# Refining a minibinder against an Umezawaea PLAT domain protein

The target is a PLAT domain-containing protein from Umezawaea. Its site is a face of β-strands and adjoining loops, where aromatic and other nonpolar side chains lie among acidic ones.

Target sequence: MQRSRLAAVALGPLCAMTMTGTAAAAADSGRSAPVRVDIEPGRGIVVTPDDYWYIRGTFSFTVSVTDVGEDNDENLFAFVSVPDEIRMVGYEGERWECAAVEGGVDCSNPDLVVPGEAWPLLTITATGTGYVQDTLDVHAIADSDEWTQTGTPFVYDTSS

Starting binder, 64 residues in three helices: MKGEYVRVLALILREARKMGTLDDAIEYLRNKYKEKLKEIGDEEVFEKYVKIAKEDYKEFEKKR

Predicted starting complex, target first:
């Protein structure tokens, strides 16, 4: 049984994870989620010495999802979770379909990948208003049916 | 269907971080989603994720 829920549920002590503690443990203990999501800053993002993203205008970032399980996987769904001050203005990626929804961006990619392979890279372009200090999170699940997530702290600070 | 799971879980977890309690976040989102569930027909999925989030949160609290 995989663990991918830590960061979002664990308040403070991070108590969940790196692991994942839901009752099911014993059956499949010790293995990680079958997909791994990674995000990287793009244009318009300054990464501070404290490793948060500082953003003042239109910005972009990439989402990479990799099959790290033992089997082929397919039909990836990724949800980009952002606070209300942030909205998507565009996206790029082979066979990705994204739509803005409440709370963020719904994205899907139907591709089949093999272990070790990543789905095509997704680039999101977004912008915001006002000031917000929060996290930008990406949650992912494919047909292997175990979710995972990653996130980064950021500050959005428009100068107008 | 599985996209709905991930989105609902993400919404619950972000709101809980803002409100400071999981129960308040769930109730807020339940009321908010009541209107949207007519459109997507997925009330059972929401309640399933509420159970999962509560179990994860409860296990976390026990380890303090």
């Amino acid at each position: 049984m995989q663990r991918s829920r830590l960061a979002a549920v664990a308040l403070g002590p991070l108590c969940a994870m790196t692991m994942t503690g839901t009752a099911a443990a014993a059956a499949d203990s010790g293995r990680s989620a079958p997909v791994r999501v990674d995000i990287e800053p793009g244009r318009g993002i300054v990464v501070t010495p404290d490793d948060y993203w500082y953003i003042r205008g239109t910005f972009s970032f990439t989402v990479s999802v990799t099959d790290v399980g033992e089997d082929n996987d397919e039909n990836l769904f990724a949800f980009v979770s952002v606070p209300d001050e942030i909205r998507m203005v565009g996206y790029e990626g082979e066979r990705w379909e994204c739509a803005a929804v409440e709370g963020g961006v719904d994205c899907s990619n139907p591709d089949l990948v093999v272990p070790g392979e990543a789905w095509p890279l997704l680039t999101i372009t977004a912008t915001g208003t006002g000031y917000v200090q929060d996290t930008l999170d990406v949650h992912a699940i494919a047909d292997s049916d175990e979710w995972t997530q990653t996130g980064t702290p950021f500050v959005y600070d428009t100068s107008s | 269907m599985k996209g709905e799971y991930v989105r609902v879980l993400a919404l619950i977890l972000r709101e809980a971080r803002k409100m400071g309690t999981l129960d308040d976040a769930i109730e807020y989102l339940r009321n908010k989603y009541k209107e949207k569930l007519k459109e997507i027909g997925d009330e059972e999925v929401f309640e399933k994720y509420v159970k999962i989030a509560k179990e994860d949160y409860k296990e976390f609290e026990k380890k303090r």

Nothing here is measured at the bench: every structure and outcome is a computed prediction.

At the start, binder helix 1 lays V6, R7, L9 and A10 against the target's F77, F79, H139, I141 and W147, while binder R14 and R17 pair with target D134 and D137. Each design is compared with the parent, meaning the best design so far.

## A10P + D56M

Q: Would A10P + D56M help or hurt the interaction with the target?

A: Hurt, by prediction. Binder A10 rests on target F79 and H139, while D56, in helix 3, has no lasting partner. The variant cannot be placed reliably. Proline lacks the backbone hydrogen a helix needs and may distort helix 1, though its effect is not isolated. The parent stays.

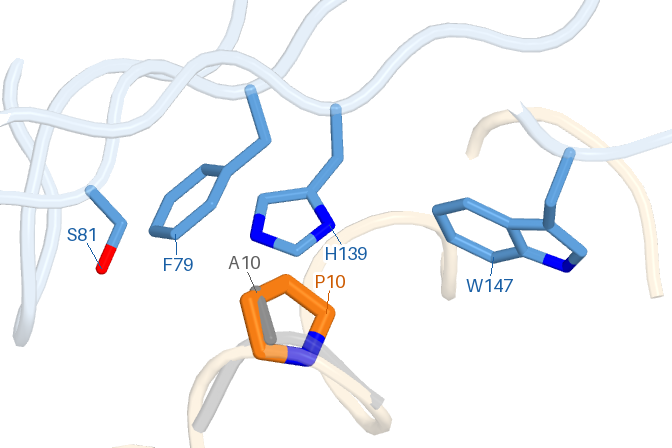
A10P near target F79, S81, H139 and W147, with the old side chain gray, the new one orange and target residues blue. Here and below, any dashes link polar atoms that lie close in one sampled model; the text goes by what most predictions agree on, which may be fewer bonds.

## K36H + I52D

Q: Would the K36H + I52D variant be a stronger or a weaker candidate for binding?

A: Neither; it is predicted to be about equivalent, so the parent stays. In helix 2, histidine gives up the salt bridge from binder K36 to target E102. Position 52, in helix 3, has no steady contact either way. That bridge appears dispensable.

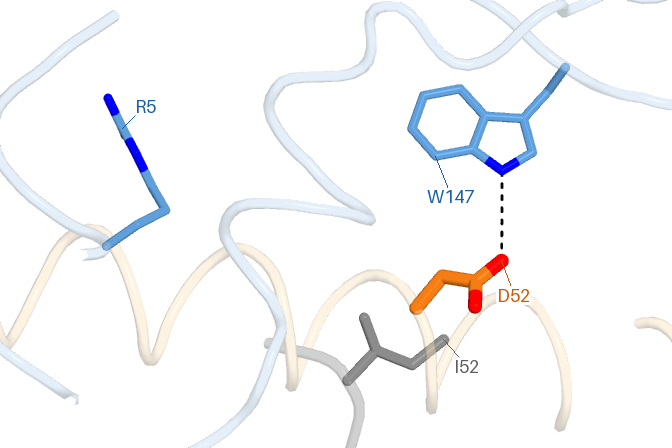
I52D with target R5 and W147.

## A10G + L29A

Q: In which direction does A10G + L29A push binding?

A: Nowhere much; predicted binding stays put, as does the parent. Glycine only grazes target F79, S81 and H139, where alanine sits against both rings, and position 29 in helix 2 stays off the target. The binder shifts, gaining some contacts and losing others, which may balance out.

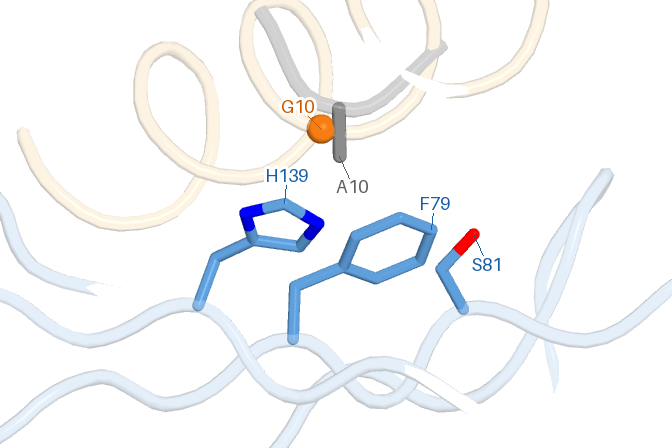
A10G with target F79, S81 and H139.

## V6L + K38P

Q: Would V6L + K38P help or hurt?

A: Help, the prediction says. In helix 1, leucine keeps valine's contacts with target F77, H139 and I141 and also reaches A78, F79 and A140. Binder K2 gains a salt bridge to target D145, while loop position 38 has no steady partner before or after. Fuller coverage of the nonpolar patch is a plausible cause, although proline could contribute by stiffening the loop. Both replacements are carried forward.

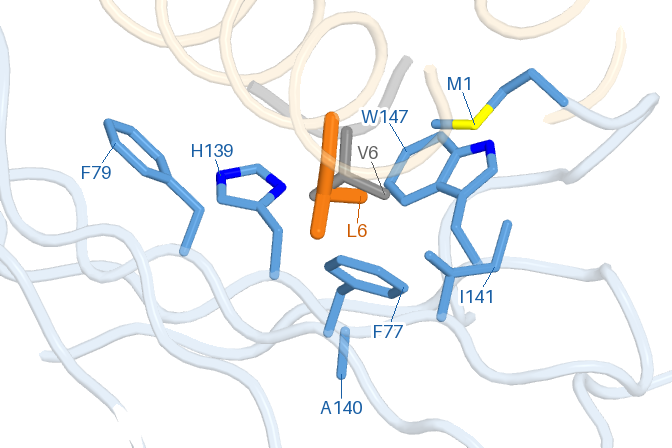
V6L with target M1, F77, F79, H139, A140, I141 and W147.

## G3R + Y49F

Q: Would G3R + Y49F make a stronger or a weaker candidate?

A: Stronger, it seems from the model. Binder G3, in helix 1, only brushes target F77. Arginine lies against that ring, forms a salt bridge with target D106 and hydrogen-bonds to S108, while binder R7 gives up its own bridge to D106. A long chain with a charged tip suits a ring beside an acid, but Y49F, off the target in helix 3, may share the credit. Both join the parent.

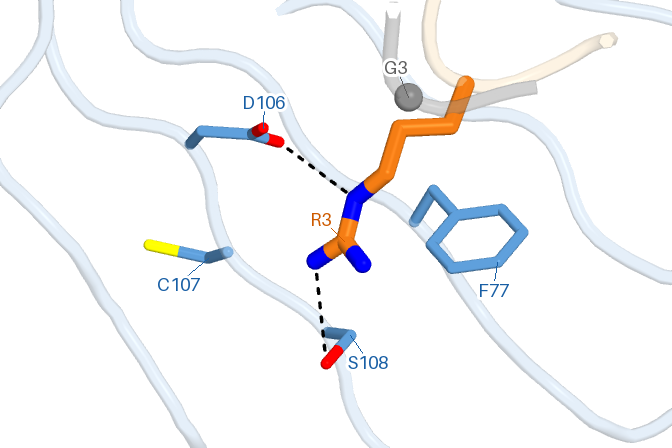
G3R with target F77, D106, C107 and S108.

## K32R + L37S

Q: In which direction does K32R + L37S push binding?

A: Downward, as computed. Binder K32, in helix 2, now pairs with target D84, and arginine preserves that bridge. In the following loop, the small serine loses leucine's contact with target E102, and binder Y33 leaves E102 too. That lost packing may be the cost. Neither replacement is kept.

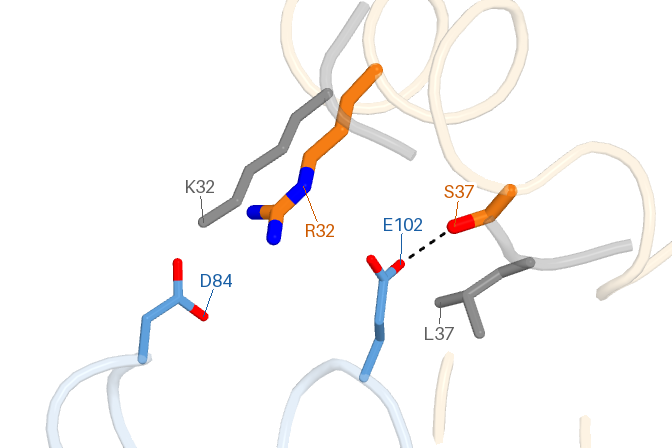
K32R + L37S with target D84 and E102.

## L37I + F60M

Q: Would L37I + F60M help or hurt the interaction?

A: Neither, really, in the prediction. Isoleucine keeps the binder loop against target E102, as a similar nonpolar side chain might. In helix 3, methionine skims target W147, where phenylalanine has no steady contact. Gains and losses elsewhere may cancel, and the parent stands.

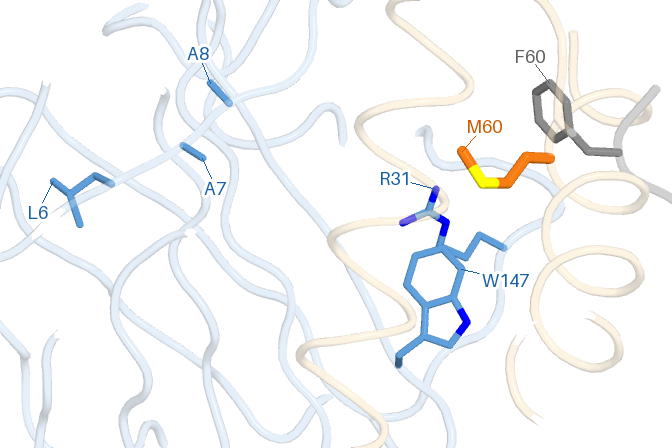
F60M with target L6, A7, A8, R31 and W147.

## K32Y + D56E

Q: Would K32Y + D56E be a stronger or a weaker candidate?

A: Far weaker, according to the model. Tyrosine trades the salt bridge with target D84 for a hydrogen bond to target E102, from which binder Y33 and L37 withdraw. The longer glutamate at 56 settles against target W147, which aspartate hardly reaches. Disturbed packing around E102 could matter, but either replacement may be responsible. Both are dropped.

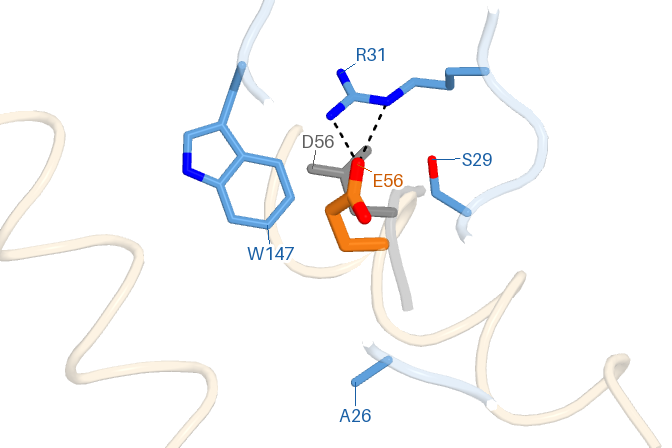
D56E with target A26, S29, R31 and W147, the parent overlaid on the new pose.

## R3F + A53L

Q: Which way does R3F + A53L push binding?

A: Downward, by prediction. Phenylalanine covers target F77, D106, C107 and S108 but cannot make arginine's salt bridge or hydrogen bond. Position 53 in helix 3 stays off the target. Binder R7 regains its bridge to D106, while K18 and K32 lose theirs. Packing alone may be a poor substitute for charge at position 3. The parent stays.

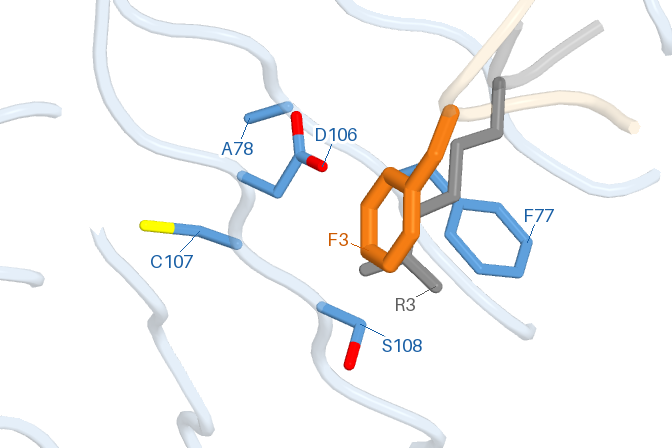
R3F with target F77, A78, D106, C107 and S108.

## R7K + R14F

Q: Would R7K + R14F help or hurt?

A: Hurt, and badly, in the prediction. In helix 1, binder R14 bridges target D134 and D137, hydrogen-bonds to S81 and to the backbone of S81 and T135, and leans on V82. Binder R7 lies against target F79 and V101. The variant has no trustworthy placement and is discarded. Phenylalanine cannot supply that polar network, a likely cause, though R7K may add to the harm.

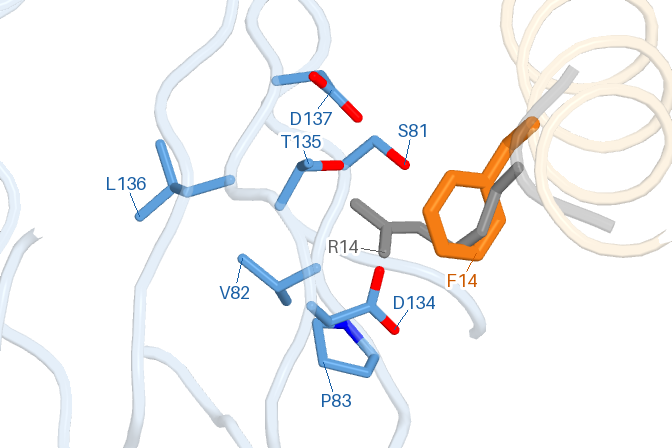
R14F overlaid on the parent's pose, with target S81, V82, P83, D134, T135, L136 and D137.

## I12T + R14K

Q: Would I12T + R14K be a stronger or a weaker candidate?

A: Much weaker, as modelled. Lysine retains target D134 and the T135 backbone but loses D137, S81 and V82. Charge alone seems insufficient, perhaps because arginine's broad tip donates hydrogen bonds in several directions. I12T, without a target contact, could also unsettle helix 1. The parent stands.

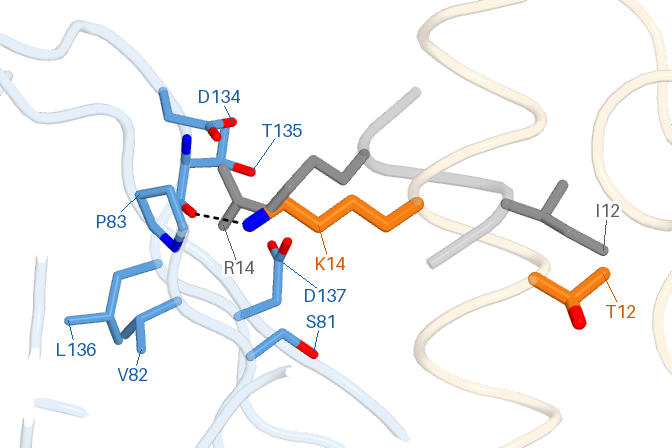
I12T + R14K with target S81, V82, P83, D134, T135, L136 and D137.

## R14Q + K54L

Q: In which direction does R14Q + K54L push binding?

A: Sharply downward, the prediction says. The shorter, neutral glutamine only brushes target S81, V82 and P83, and the salt bridges and hydrogen bonds at this position vanish. Position 54, in helix 3, has no steady partner either way. The missing arginine is again the likeliest explanation, and neither replacement is kept.

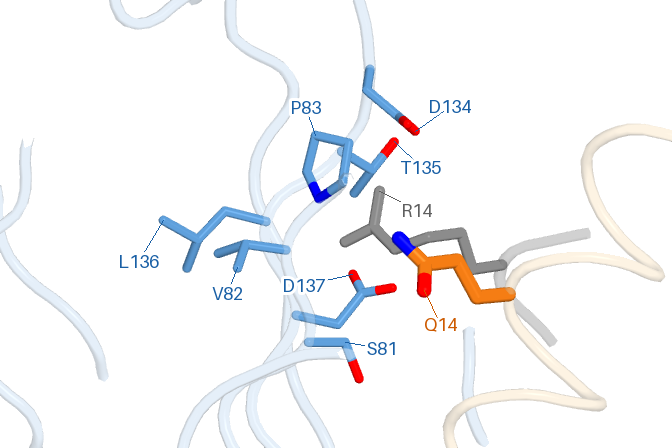
R14Q with target S81, V82, P83, D134, T135, L136 and D137.

## K18L + D56Y

Q: Would K18L + D56Y help or hurt the interaction?

A: It is predicted to hurt. Leucine removes the salt bridge from K18, in binder helix 1, to target D134. Tyrosine at 56 rests against target W147, but binder K2 loses its bridge to target D145. The added packing may not repay the lost charge pairs. The parent stays.

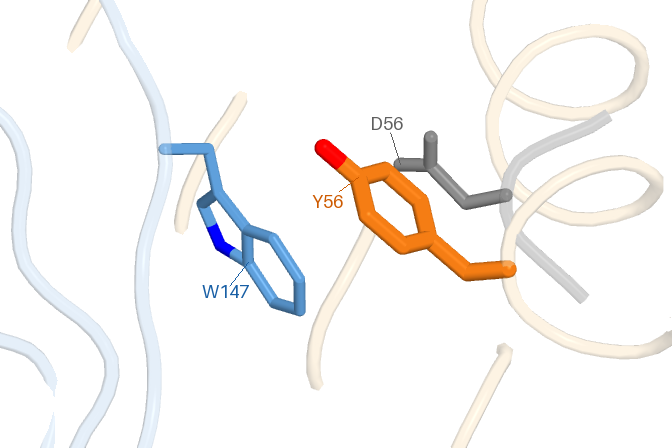
D56Y with target W147, the parent overlaid on the new pose.

## E55D + D56E

Q: Would E55D + D56E make a stronger or a weaker candidate?

A: Weaker, it seems from the computation. Both helix 3 positions keep their charge. Position 55 stays off the target, and glutamate at 56 again makes fuller contact with target W147. The contacts do not explain the decline. Both replacements are dropped.

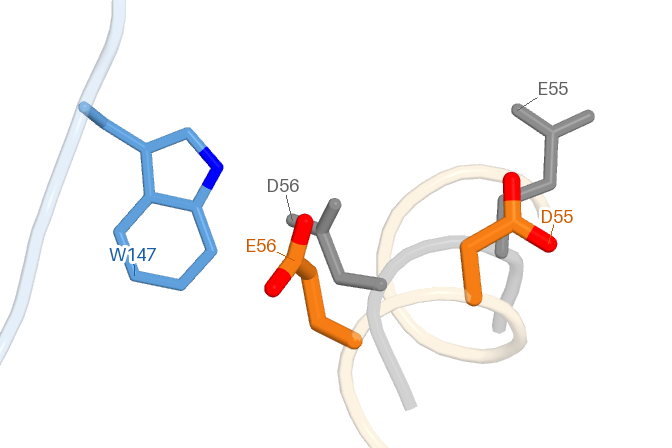
E55D + D56E with target W147, the parent overlaid on the new pose.

## L13K + E59L

Q: Which way does L13K + E59L push binding?

A: Downward, as modelled. In helix 1, L13 just grazes target H139, whereas lysine hydrogen-bonds to H139 and Q149. Position 59 in helix 3 has no steady contact in either form. Perhaps the new bonds do not repay stripping water from a charge, or perhaps E59L is the burden. The parent stands.

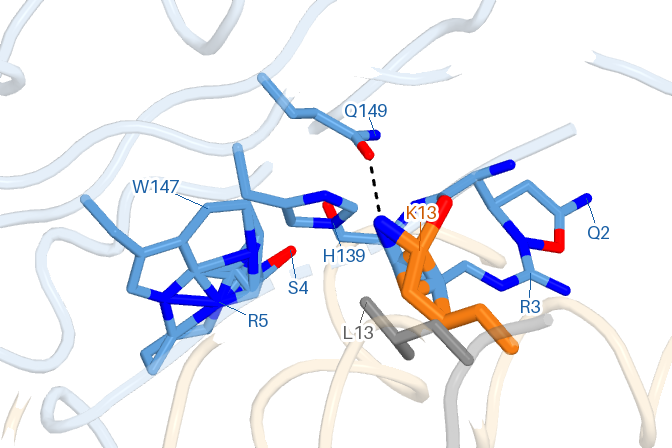
L13K with target Q2, R3, S4, R5, H139, W147 and Q149.

## L9A + R17Y

Q: Would L9A + R17Y help or hurt?

A: Hurt, by prediction. The small alanine loses leucine's contact with target W147. Tyrosine gives up arginine's hydrogen bond to target T135 and salt bridge to D137, and merely skims the target's L6. Both replacements remove helix 1 contacts, so either could account for the loss. Neither is kept.

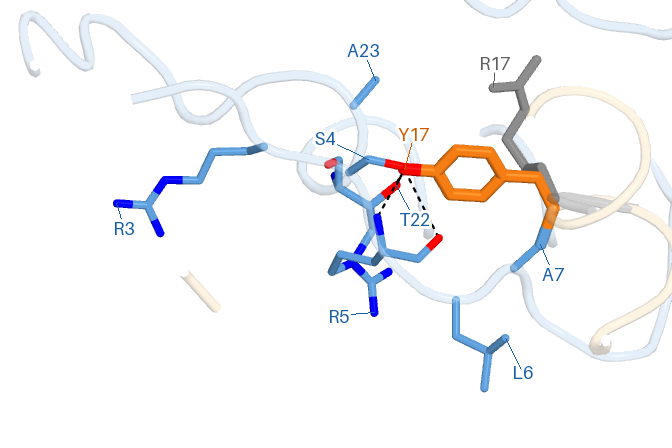
R17Y with target R3, S4, R5, L6, A7, T22 and A23, the parent overlaid on the new pose.

## K32I + Y57V

Q: Would K32I + Y57V be a stronger or a weaker candidate?

A: Far stronger, the model suggests. Isoleucine in helix 2 gives up the salt bridge to target D84, and valine in helix 3 lightly touches target W147, where tyrosine has no steady contact. These contacts do not explain so large a gain. The binder shifts, bringing its M1 against target A10 and its K2 against target L6 and A142, so the effect may be indirect, through the way its helices pack. Both replacements are carried forward.

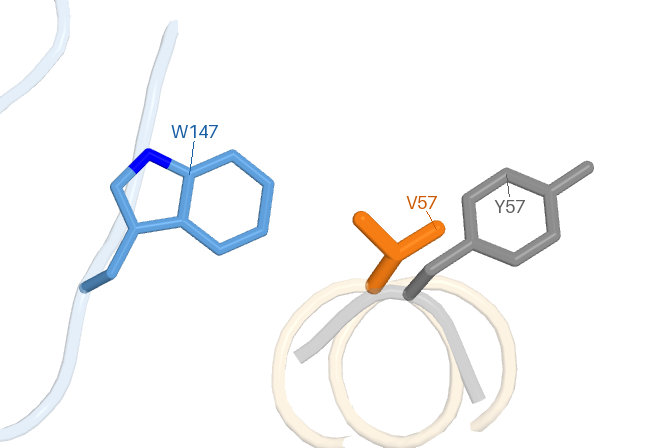
Y57V with target W147, the parent overlaid on the new pose.

## What this target wants from a binder

The best design overall is V6L + K38P + G3R + Y49F + K32I + Y57V. It is predicted to bind far better than the start, with a confidently modelled interface.

Final sequence: MKREYLRVLALILREARKMGTLDDAIEYLRNIYKEKLPEIGDEEVFEKFVKIAKEDVKEFEKKR

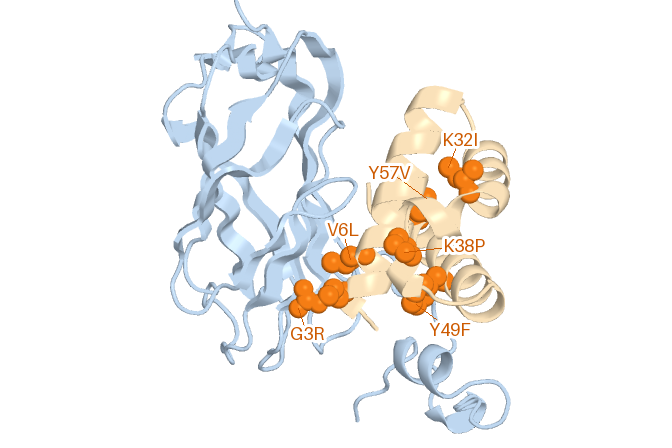
The final complex, with the target pale blue, the binder pale orange and side chains that differ from the start as orange spheres.

The predictions favor an interface carried by binder helix 1. Its nonpolar center has leucine at 6 spread across target F77, F79, H139 and I141, leucines at 9 and 13 against target W147, and a small residue at 10. Around these, they favor positive side chains facing the target's acids: binder R3 at D106, R17 at D137 and, above all, R14 at D134 and D137. Every design that replaces R14 fares far worse, even with lysine.

In the final model, helix 3 adds support, with binder F49 and I52 against the target's L6, and D56 and F60 against its W147. Binder D56 also pairs with target R5. The predictions favor I32 and V57 together, and leucine or isoleucine at loop position 37.

They argue against proline within helix 1, against trading away R3, R14 or R17, and against enlarging D56. Because the replacements come in pairs, each single-position preference is an inference. An extra contact does not by itself promise better predicted binding, so judge each replacement by what the whole interface keeps and loses.